Substitutions in a minibinder against the phosphocarrier protein HPr

The site on HPr, here from Planctomycetia, posed a problem of mixed chemistry. Methionine, leucine and valine side chains lay beside arginines, a histidine and loops with exposed backbone. A binder had to cover the nonpolar surface without stranding polar groups that would otherwise be solvated. All structures and outcomes here were computed by a prediction model, not measured, and real binding may differ.

Target sequence: MKQTAPKYTKRVILTNEDGLHMRPATMIYECAAKFQSEVELEANGRVVGTHSVMELLLLAAIKGTVITVSAEGPDCEDAVNTIVDLISSEFPY

Starting binder, 76 residues: DLEEEVEELFEELLSIIESMEDSSSSPDKRAYLKNLKKQVTASKKDFKKSGDDPKTLEDYKKAILSFKAKLNELFP

Predicted complex (target, then binder):
Amino acid sequence: MKQTAPKYTKRVILTNEDGLHMRPATMIYECAAKFQSEVELEANGRVVGTHSVMELLLLAAIKGTVITVSAEGPDCEDAVNTIVDLISSEFPY
Amino acid sequence: DLEEEVEELFEELLSIIESMEDSSSSPDKRAYLKNLKKQVTASKKDFKKSGDDPKTLEDYKKAILSFKAKLNELFP
Repeated sequence: MKQTAPKYTKRVILTNEDGLHMRPATMIYECAAKFQSEVELEANGRVVGTHSVMELLLLAAIKGTVITVSAEGPDCEDAVNTIVDLISSEFPY
Repeated sequence: DLEEEVEELFEELLSIIESMEDSSSSPDKRAYLKNLKKQVTASKKDFKKSGDDPKTLEDYKKAILSFKAKLNELFP
């Protein structure tokens, strides 16, 4: 039997005015890189990973877009919660 | 001048997206391309606010070239 890794999923609404442009996408990329889990974002009928800023831009997410954040791995819950908090707080500095 | 090169790449990318949008008859594809254009425009503003550090400029250049290549793959 194949052992499954733990998985966690949350949804969050993108509220920043300019959407998921290069700066916010970079912040997600850097945040996700701190975790051991594989993180995916889904929006607009597309699923993307977090290994490339360019890939995140392909979501074409704008203000009001519902983003589903998923992670699979040993720290999946922390990864999802942290990225959801980043998005919901409008990518603070 | 690397900064000028990055700016030209942004302008080229926006032109490509506009052309794809203008030539598309699919409402879903047009909406996606319109949103993508908004994201690229905002990213150009990010670039203009960034410093002129060579590493930062090279990162922008690599990202734009990668994005252009992927976009051409999705909308041949």

The binder met the target through its second and third helices. Each mutant was made from the incumbent, the best design up to that point, and compared with it.

1. Introducing L65Q gave no shift in predicted binding. Binder position 65, on helix 3, made no persistent contact with HPr as either leucine or glutamine, which probably explained its tolerance of a polar side chain. The starting design remained the incumbent.

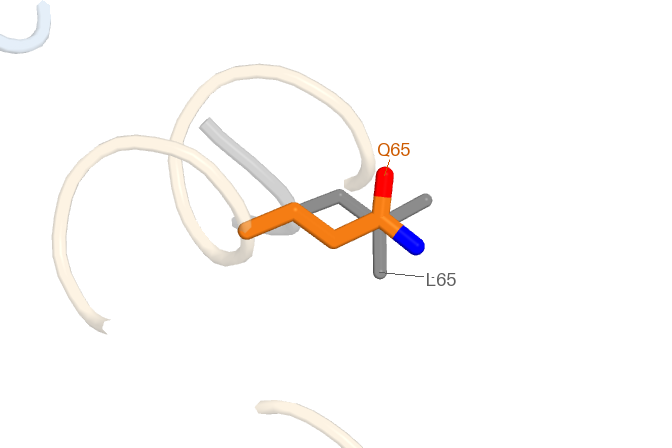
L65Q, with no target residue near enough to draw; close-ups show the old side chain in gray, the new one in orange and target residues in blue. Here and below, any dashes link polar atoms that lie close in one sampled model; the description keeps to bonds found in a majority of the models.

2. Against the target, the S43V+K49V mutant was predicted to perform worse than the incumbent and was dropped. On binder helix 2, Ser43 had rested against target Met22 and hydrogen-bonded to its backbone, while Lys49 had no lasting contact. The mutant could not be placed reliably on HPr, so its contacts were unknown. Valine has no hydroxyl, making loss of that bond a plausible cause, although K49V may have contributed.

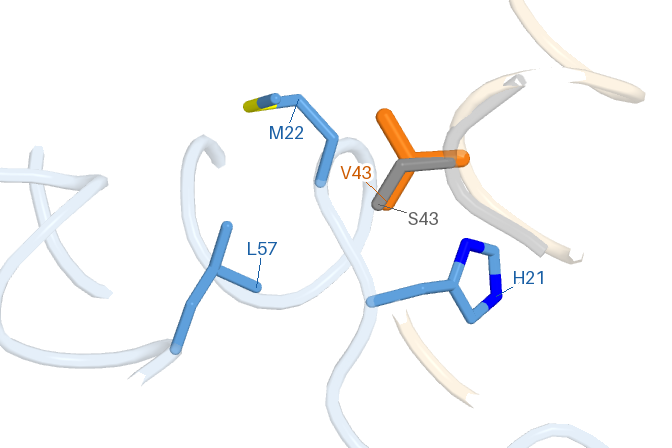
S43V, overlaid on the earlier design's pose, with target His21, Met22 and Leu57.

3. For Y32A+S43V, the computed comparison with the incumbent came out worse. Binder Tyr32, on helix 2, had covered target Arg46, Leu58 and Ala60 and hydrogen-bonded to the Leu58 backbone, a reach that alanine lacks. Again the model found no trustworthy binding position, and the mutant was discarded. S43V was common to both setbacks but was never tested alone.

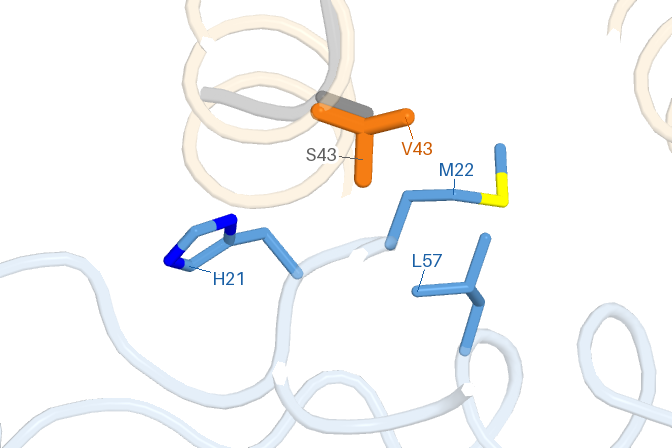
S43V, superimposed on the earlier pose, beside target His21, Met22 and Leu57.

4. With Q39I, predicted affinity climbed sharply. Binder Gln39, on helix 2, had touched target Leu20 and Ala60 and hydrogen-bonded to the Ala61 backbone. Isoleucine gave up that bond but nestled against Gly19, Leu20, His21, Leu57, Ala60 and Ile62. Binder Leu36 also reached target Ala60, and binder Asp46 gained a hydrogen bond to the Met22 backbone. A branched hydrocarbon apparently suited this largely nonpolar space between the target's loops better than an amide. The mutant became the incumbent.

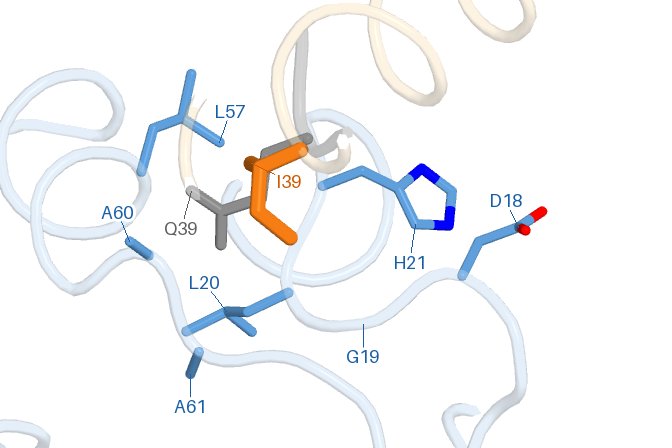
Q39I among target Gly19, Leu20, His21, Leu57, Ala60 and Ala61.

5. Introducing F67Y brought a decline in predicted binding, and it was not kept. At this helix 3 position, phenylalanine and tyrosine both lay against target Met54, Leu57 and Leu58, so the contacts alone did not explain the result. The added hydroxyl may have crowded this nonpolar patch or been buried without a partner.

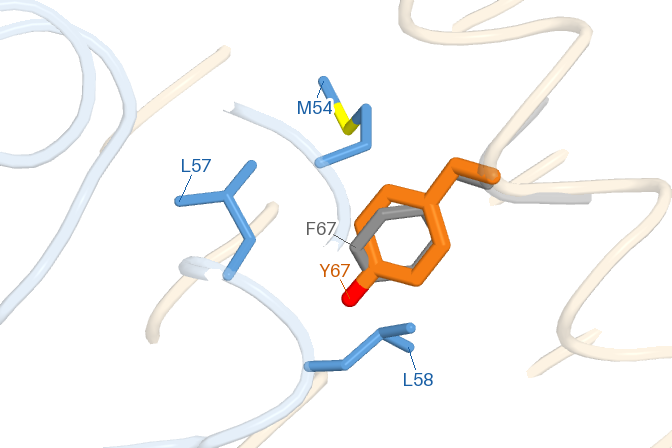
F67Y against target Met54, Leu57 and Leu58.

6. The F67Y+F75Y mutant also performed worse than the incumbent in the model and was set aside. Binder Tyr67 again met target Met54, Leu57 and Leu58. Near the binder's C-terminus, Phe75 had only grazed target Arg46, and Tyr75 held no regular contact. F67Y had been unfavorable by itself, and the second tyrosine did not rescue it.

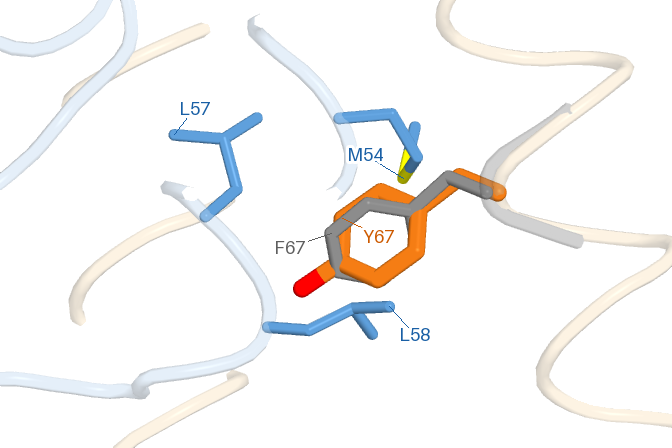
F67Y in the double mutant, with target Met54, Leu57 and Leu58.

7. For A63T+S66E, the computed comparison came out better, and the mutant became the incumbent. On binder helix 3, Ala63 had only brushed target Met22 and Met54, whereas Thr63 packed against both and against Val53. Glu66 settled against Met54, which Ser66 had scarcely reached. Both larger side chains probably filled slack space, though their effects could not be separated. Binder Phe10 also gained target Met22, while Ile39 lost target Leu57. Binder Asp46 exchanged its hydrogen bonds to His21 and the Met22 backbone for a salt bridge with Arg23.

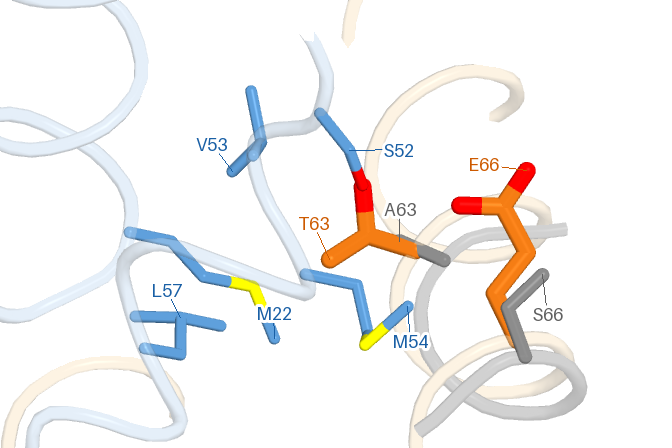
A63T+S66E with target Met22, Val53, Met54 and Leu57.

8. With Y60F, predicted affinity was preserved, and the incumbent stayed. Either ring at this helix 3 position rested on target Met22, suggesting that the hydroxyl was dispensable. Other changes may have balanced out: binder Leu36 and Ile39 gained target Leu58 and Leu57 respectively, Phe10 lost Met22, and Asp46 traded its Arg23 salt bridge for a hydrogen bond to His21.

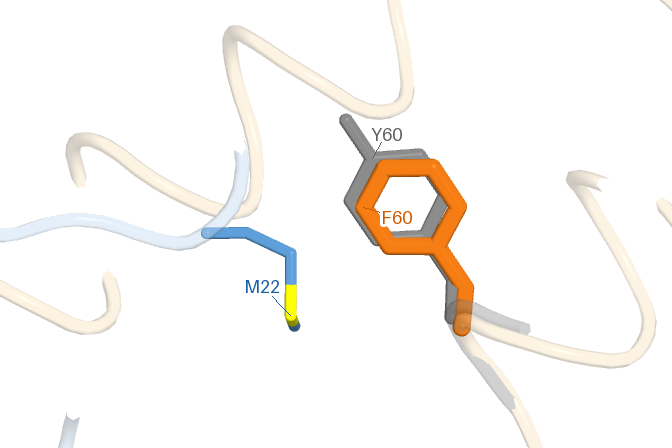
Y60F beside target Met22.

9. Introducing Y32M+E66F caused a large decline in predicted binding, and both were rejected. Binder Met32 touched only target Asn44, abandoning the tyrosine's contacts with Arg46, Leu58 and Ala60. Phe66 lay on target Met54, as glutamate had. Binder Phe10 and Leu36 lost their contacts with Met22 and Ala60, and the Arg23 salt bridge disappeared. The flexible methionine seemed a poor replacement for a broad ring, but the bulk of Phe66 could also have been responsible.

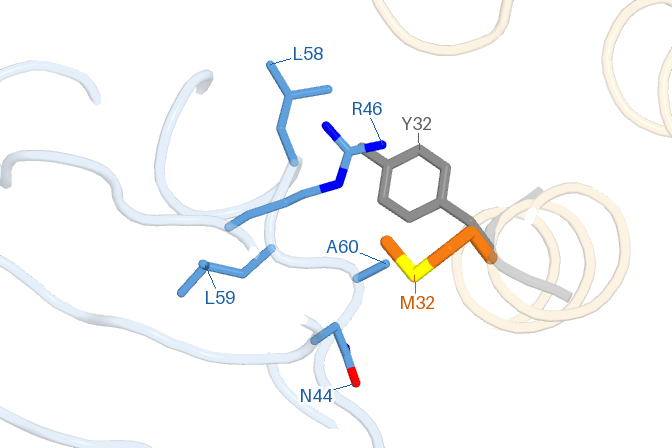
Y32M near target Asn44, Arg46, Leu58 and Ala60.

10. The reversion I39Q was predicted to perform worse than the incumbent, so isoleucine stayed. Binder Gln39 hydrogen-bonded to the backbones of target Leu20 and Leu57 and touched those residues and His21, but lost Gly19, Ala60 and Ile62. Binder Asp46 again switched from its Arg23 salt bridge to a His21 hydrogen bond. As in mutant 4, nonpolar packing across both loops appeared to be worth more than the amide's hydrogen bonds.

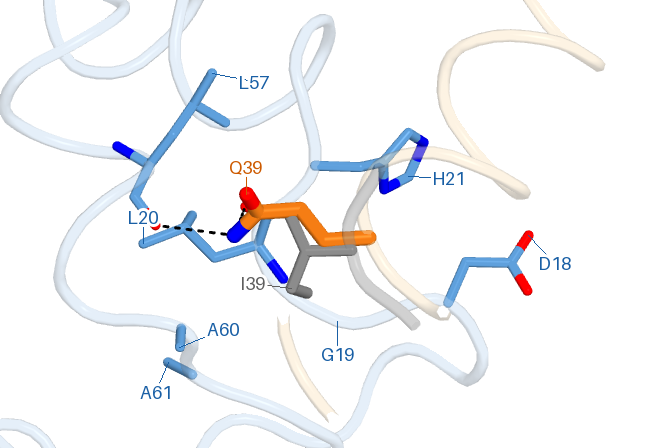
I39Q among target Gly19, Leu20, His21, Leu57 and Ala60.

11. For I39L+A42L, the computed comparison came out worse, and neither was kept. Binder Leu39 had the same target neighbors as isoleucine, and Leu42, a turn along helix 2, met Asp18 and His21 just as alanine had. Binder Asp46 replaced its salt bridge with hydrogen bonds to His21 and the Arg23 backbone. These contacts offered no clear explanation. Altered branching at 39 or extra bulk at 42 may have spoiled the fit.

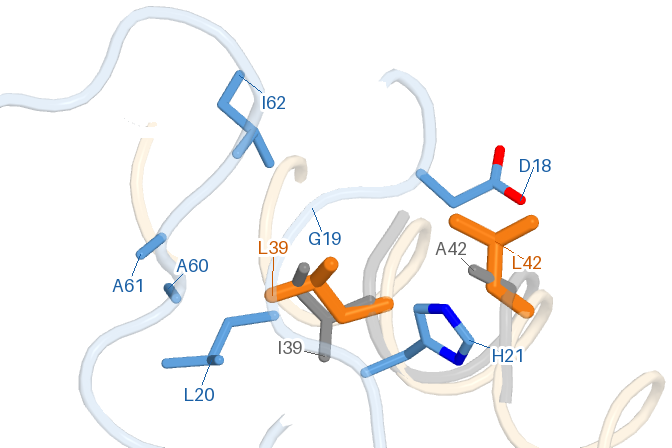
I39L+A42L with target Asp18, Gly19, Leu20, His21, Ala60 and Ile62.

12. With Y60H+I64P, predicted affinity fell steeply, and the mutant was discarded. Binder His60 kept target Met22 and added Leu57, while Pro64 lost the isoleucine's faint contact with Met22. Binder Thr63 came away from Met22 and Val53, the Arg23 salt bridge broke, and binder Asp53 approached the like-charged target Glu30. Proline lacks the amide hydrogen needed within a helix and may have distorted helix 3, although the more polar histidine could have shared the blame.

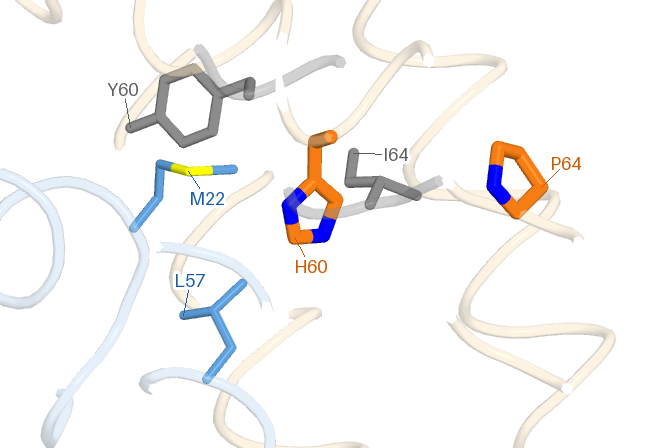
Y60H+I64P, with the old binder overlaid on the new pose, near target Met22 and Leu57.

13. Introducing Y32E+L74A lowered predicted binding, and the incumbent stood. Binder Glu32 formed a salt bridge with target Arg46 but gave up Leu58 and Ala60. Late in helix 3, Ala74 made a backbone hydrogen bond to Arg46 and packed against Leu58, which Leu74 had only skimmed. Binder Lys70 lost Leu58, Phe10 lost Met22, and the Arg23 salt bridge went too. The new, probably exposed ion pair seemed not to compensate for the ring, though neither substitution was isolated.

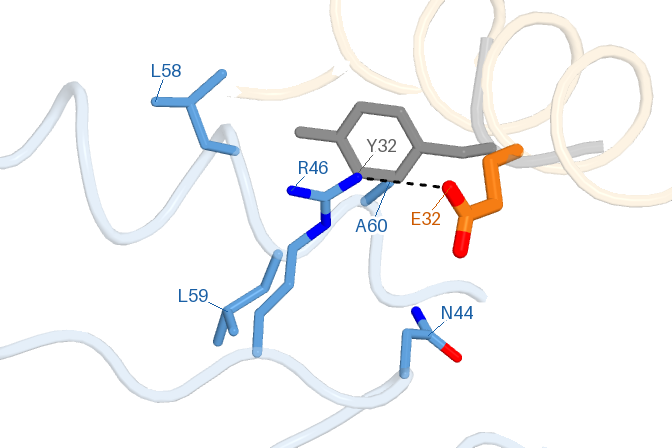
Y32E near target Asn44, Arg46, Leu58 and Ala60.

14. The F67V mutant performed better than the incumbent in the model and replaced it. Binder Val67 touched only target Met54, where phenylalanine had also reached Leu57 and Leu58. Binder Leu36 picked up Leu58, and the Arg23 salt bridge lapsed. Together with the result for tyrosine, this suggested that a ring was too bulky here and that a compact side chain let the binder seat more comfortably.

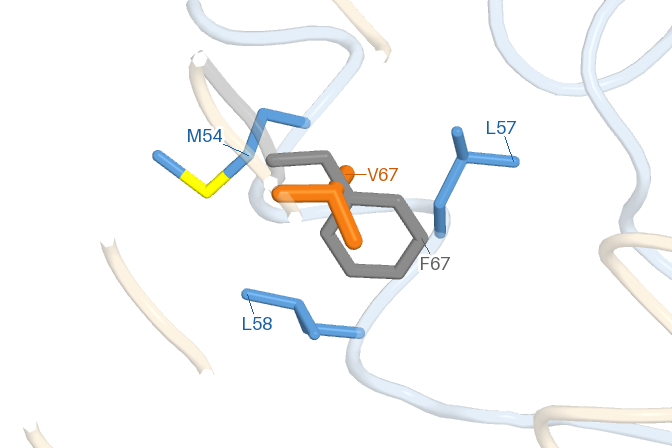
F67V facing target Met54, Leu57 and Leu58.

15. For Y32F+L57M, the computed comparison came out better, and both were carried forward. Binder Phe32 retained target Arg46, Leu58 and Ala60 without the tyrosine's hydrogen bond, suggesting that the ring was what mattered. Binder position 57, on helix 3, stayed clear of HPr as either leucine or methionine. Target Arg23 gained salt bridges from binder Asp46 and Asp52 and a hydrogen bond from Ser50, while binder Leu36 lost Ala60. That polar network may have helped, but neither substitution could be credited alone.

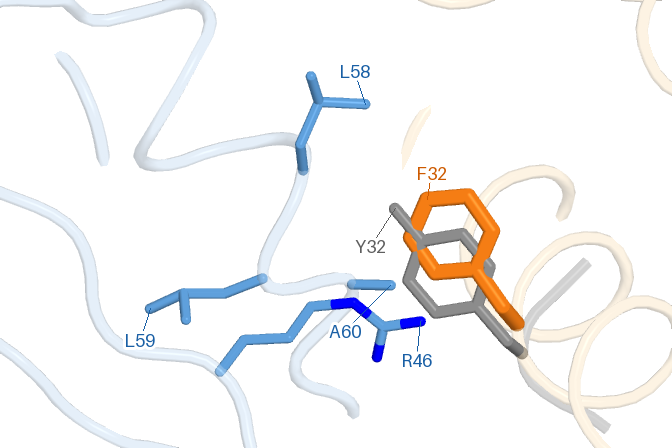
Y32F against target Arg46, Leu58 and Ala60.

16. With D52Y+N72P, predicted affinity held about level, and the incumbent was retained. In the binder loop, Tyr52 replaced the aspartate's salt bridge to target Arg23 with a hydrogen bond and packing, perhaps an even exchange. Position 72 stayed off the target before and after, and its place late in helix 3 may have made proline tolerable. Binder Leu36 and Leu74 gained target Ala60 and Leu58 respectively.

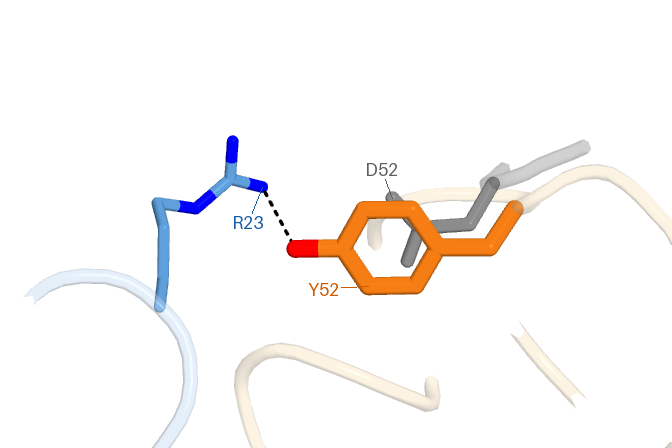
D52Y beside target Arg23.

The best design was mutant 15, carrying Y32F+Q39I+L57M+A63T+S66E+F67V. It was predicted to bind far better than the starting design, with a confidently modelled interface.

Final sequence: DLEEEVEELFEELLSIIESMEDSSSSPDKRAFLKNLKKIVTASKKDFKKSGDDPKTMEDYKKTILEVKAKLNELFP

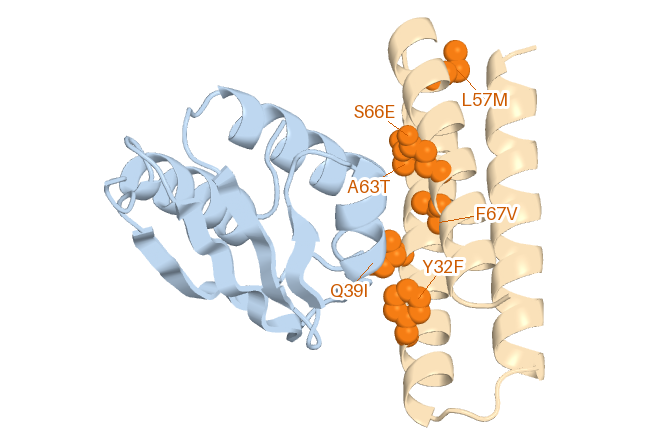
The final complex, with the target in pale blue, the binder in pale orange and side chains that differ from the start as orange spheres.

Overall, the predictions favored closely fitted nonpolar packing with polar contacts at its edge. The clearest preferences were for isoleucine at binder position 39, between the target's Gly19–His21 and Ala60–Ile62 loops, and for compact valine at 67, against Met54. The better designs also had an aromatic ring at binder position 32 over target Arg46, Leu58 and Ala60, a ring at 60 on Met22, and Thr63 with Glu66 around Met54. They kept binder Ala42 small and Ser43 bonded to the Met22 backbone, while Asp46, Ser50 and Asp52 supplied partners for target Arg23 in the final design.

The predictions disfavored glutamine at binder position 39 and large rings at 67, especially tyrosine. On the weaker evidence of paired substitutions, they also argued against removing the ring at 32, valine at 43, leucines at 39 and 42 together, and proline in the middle of helix 3.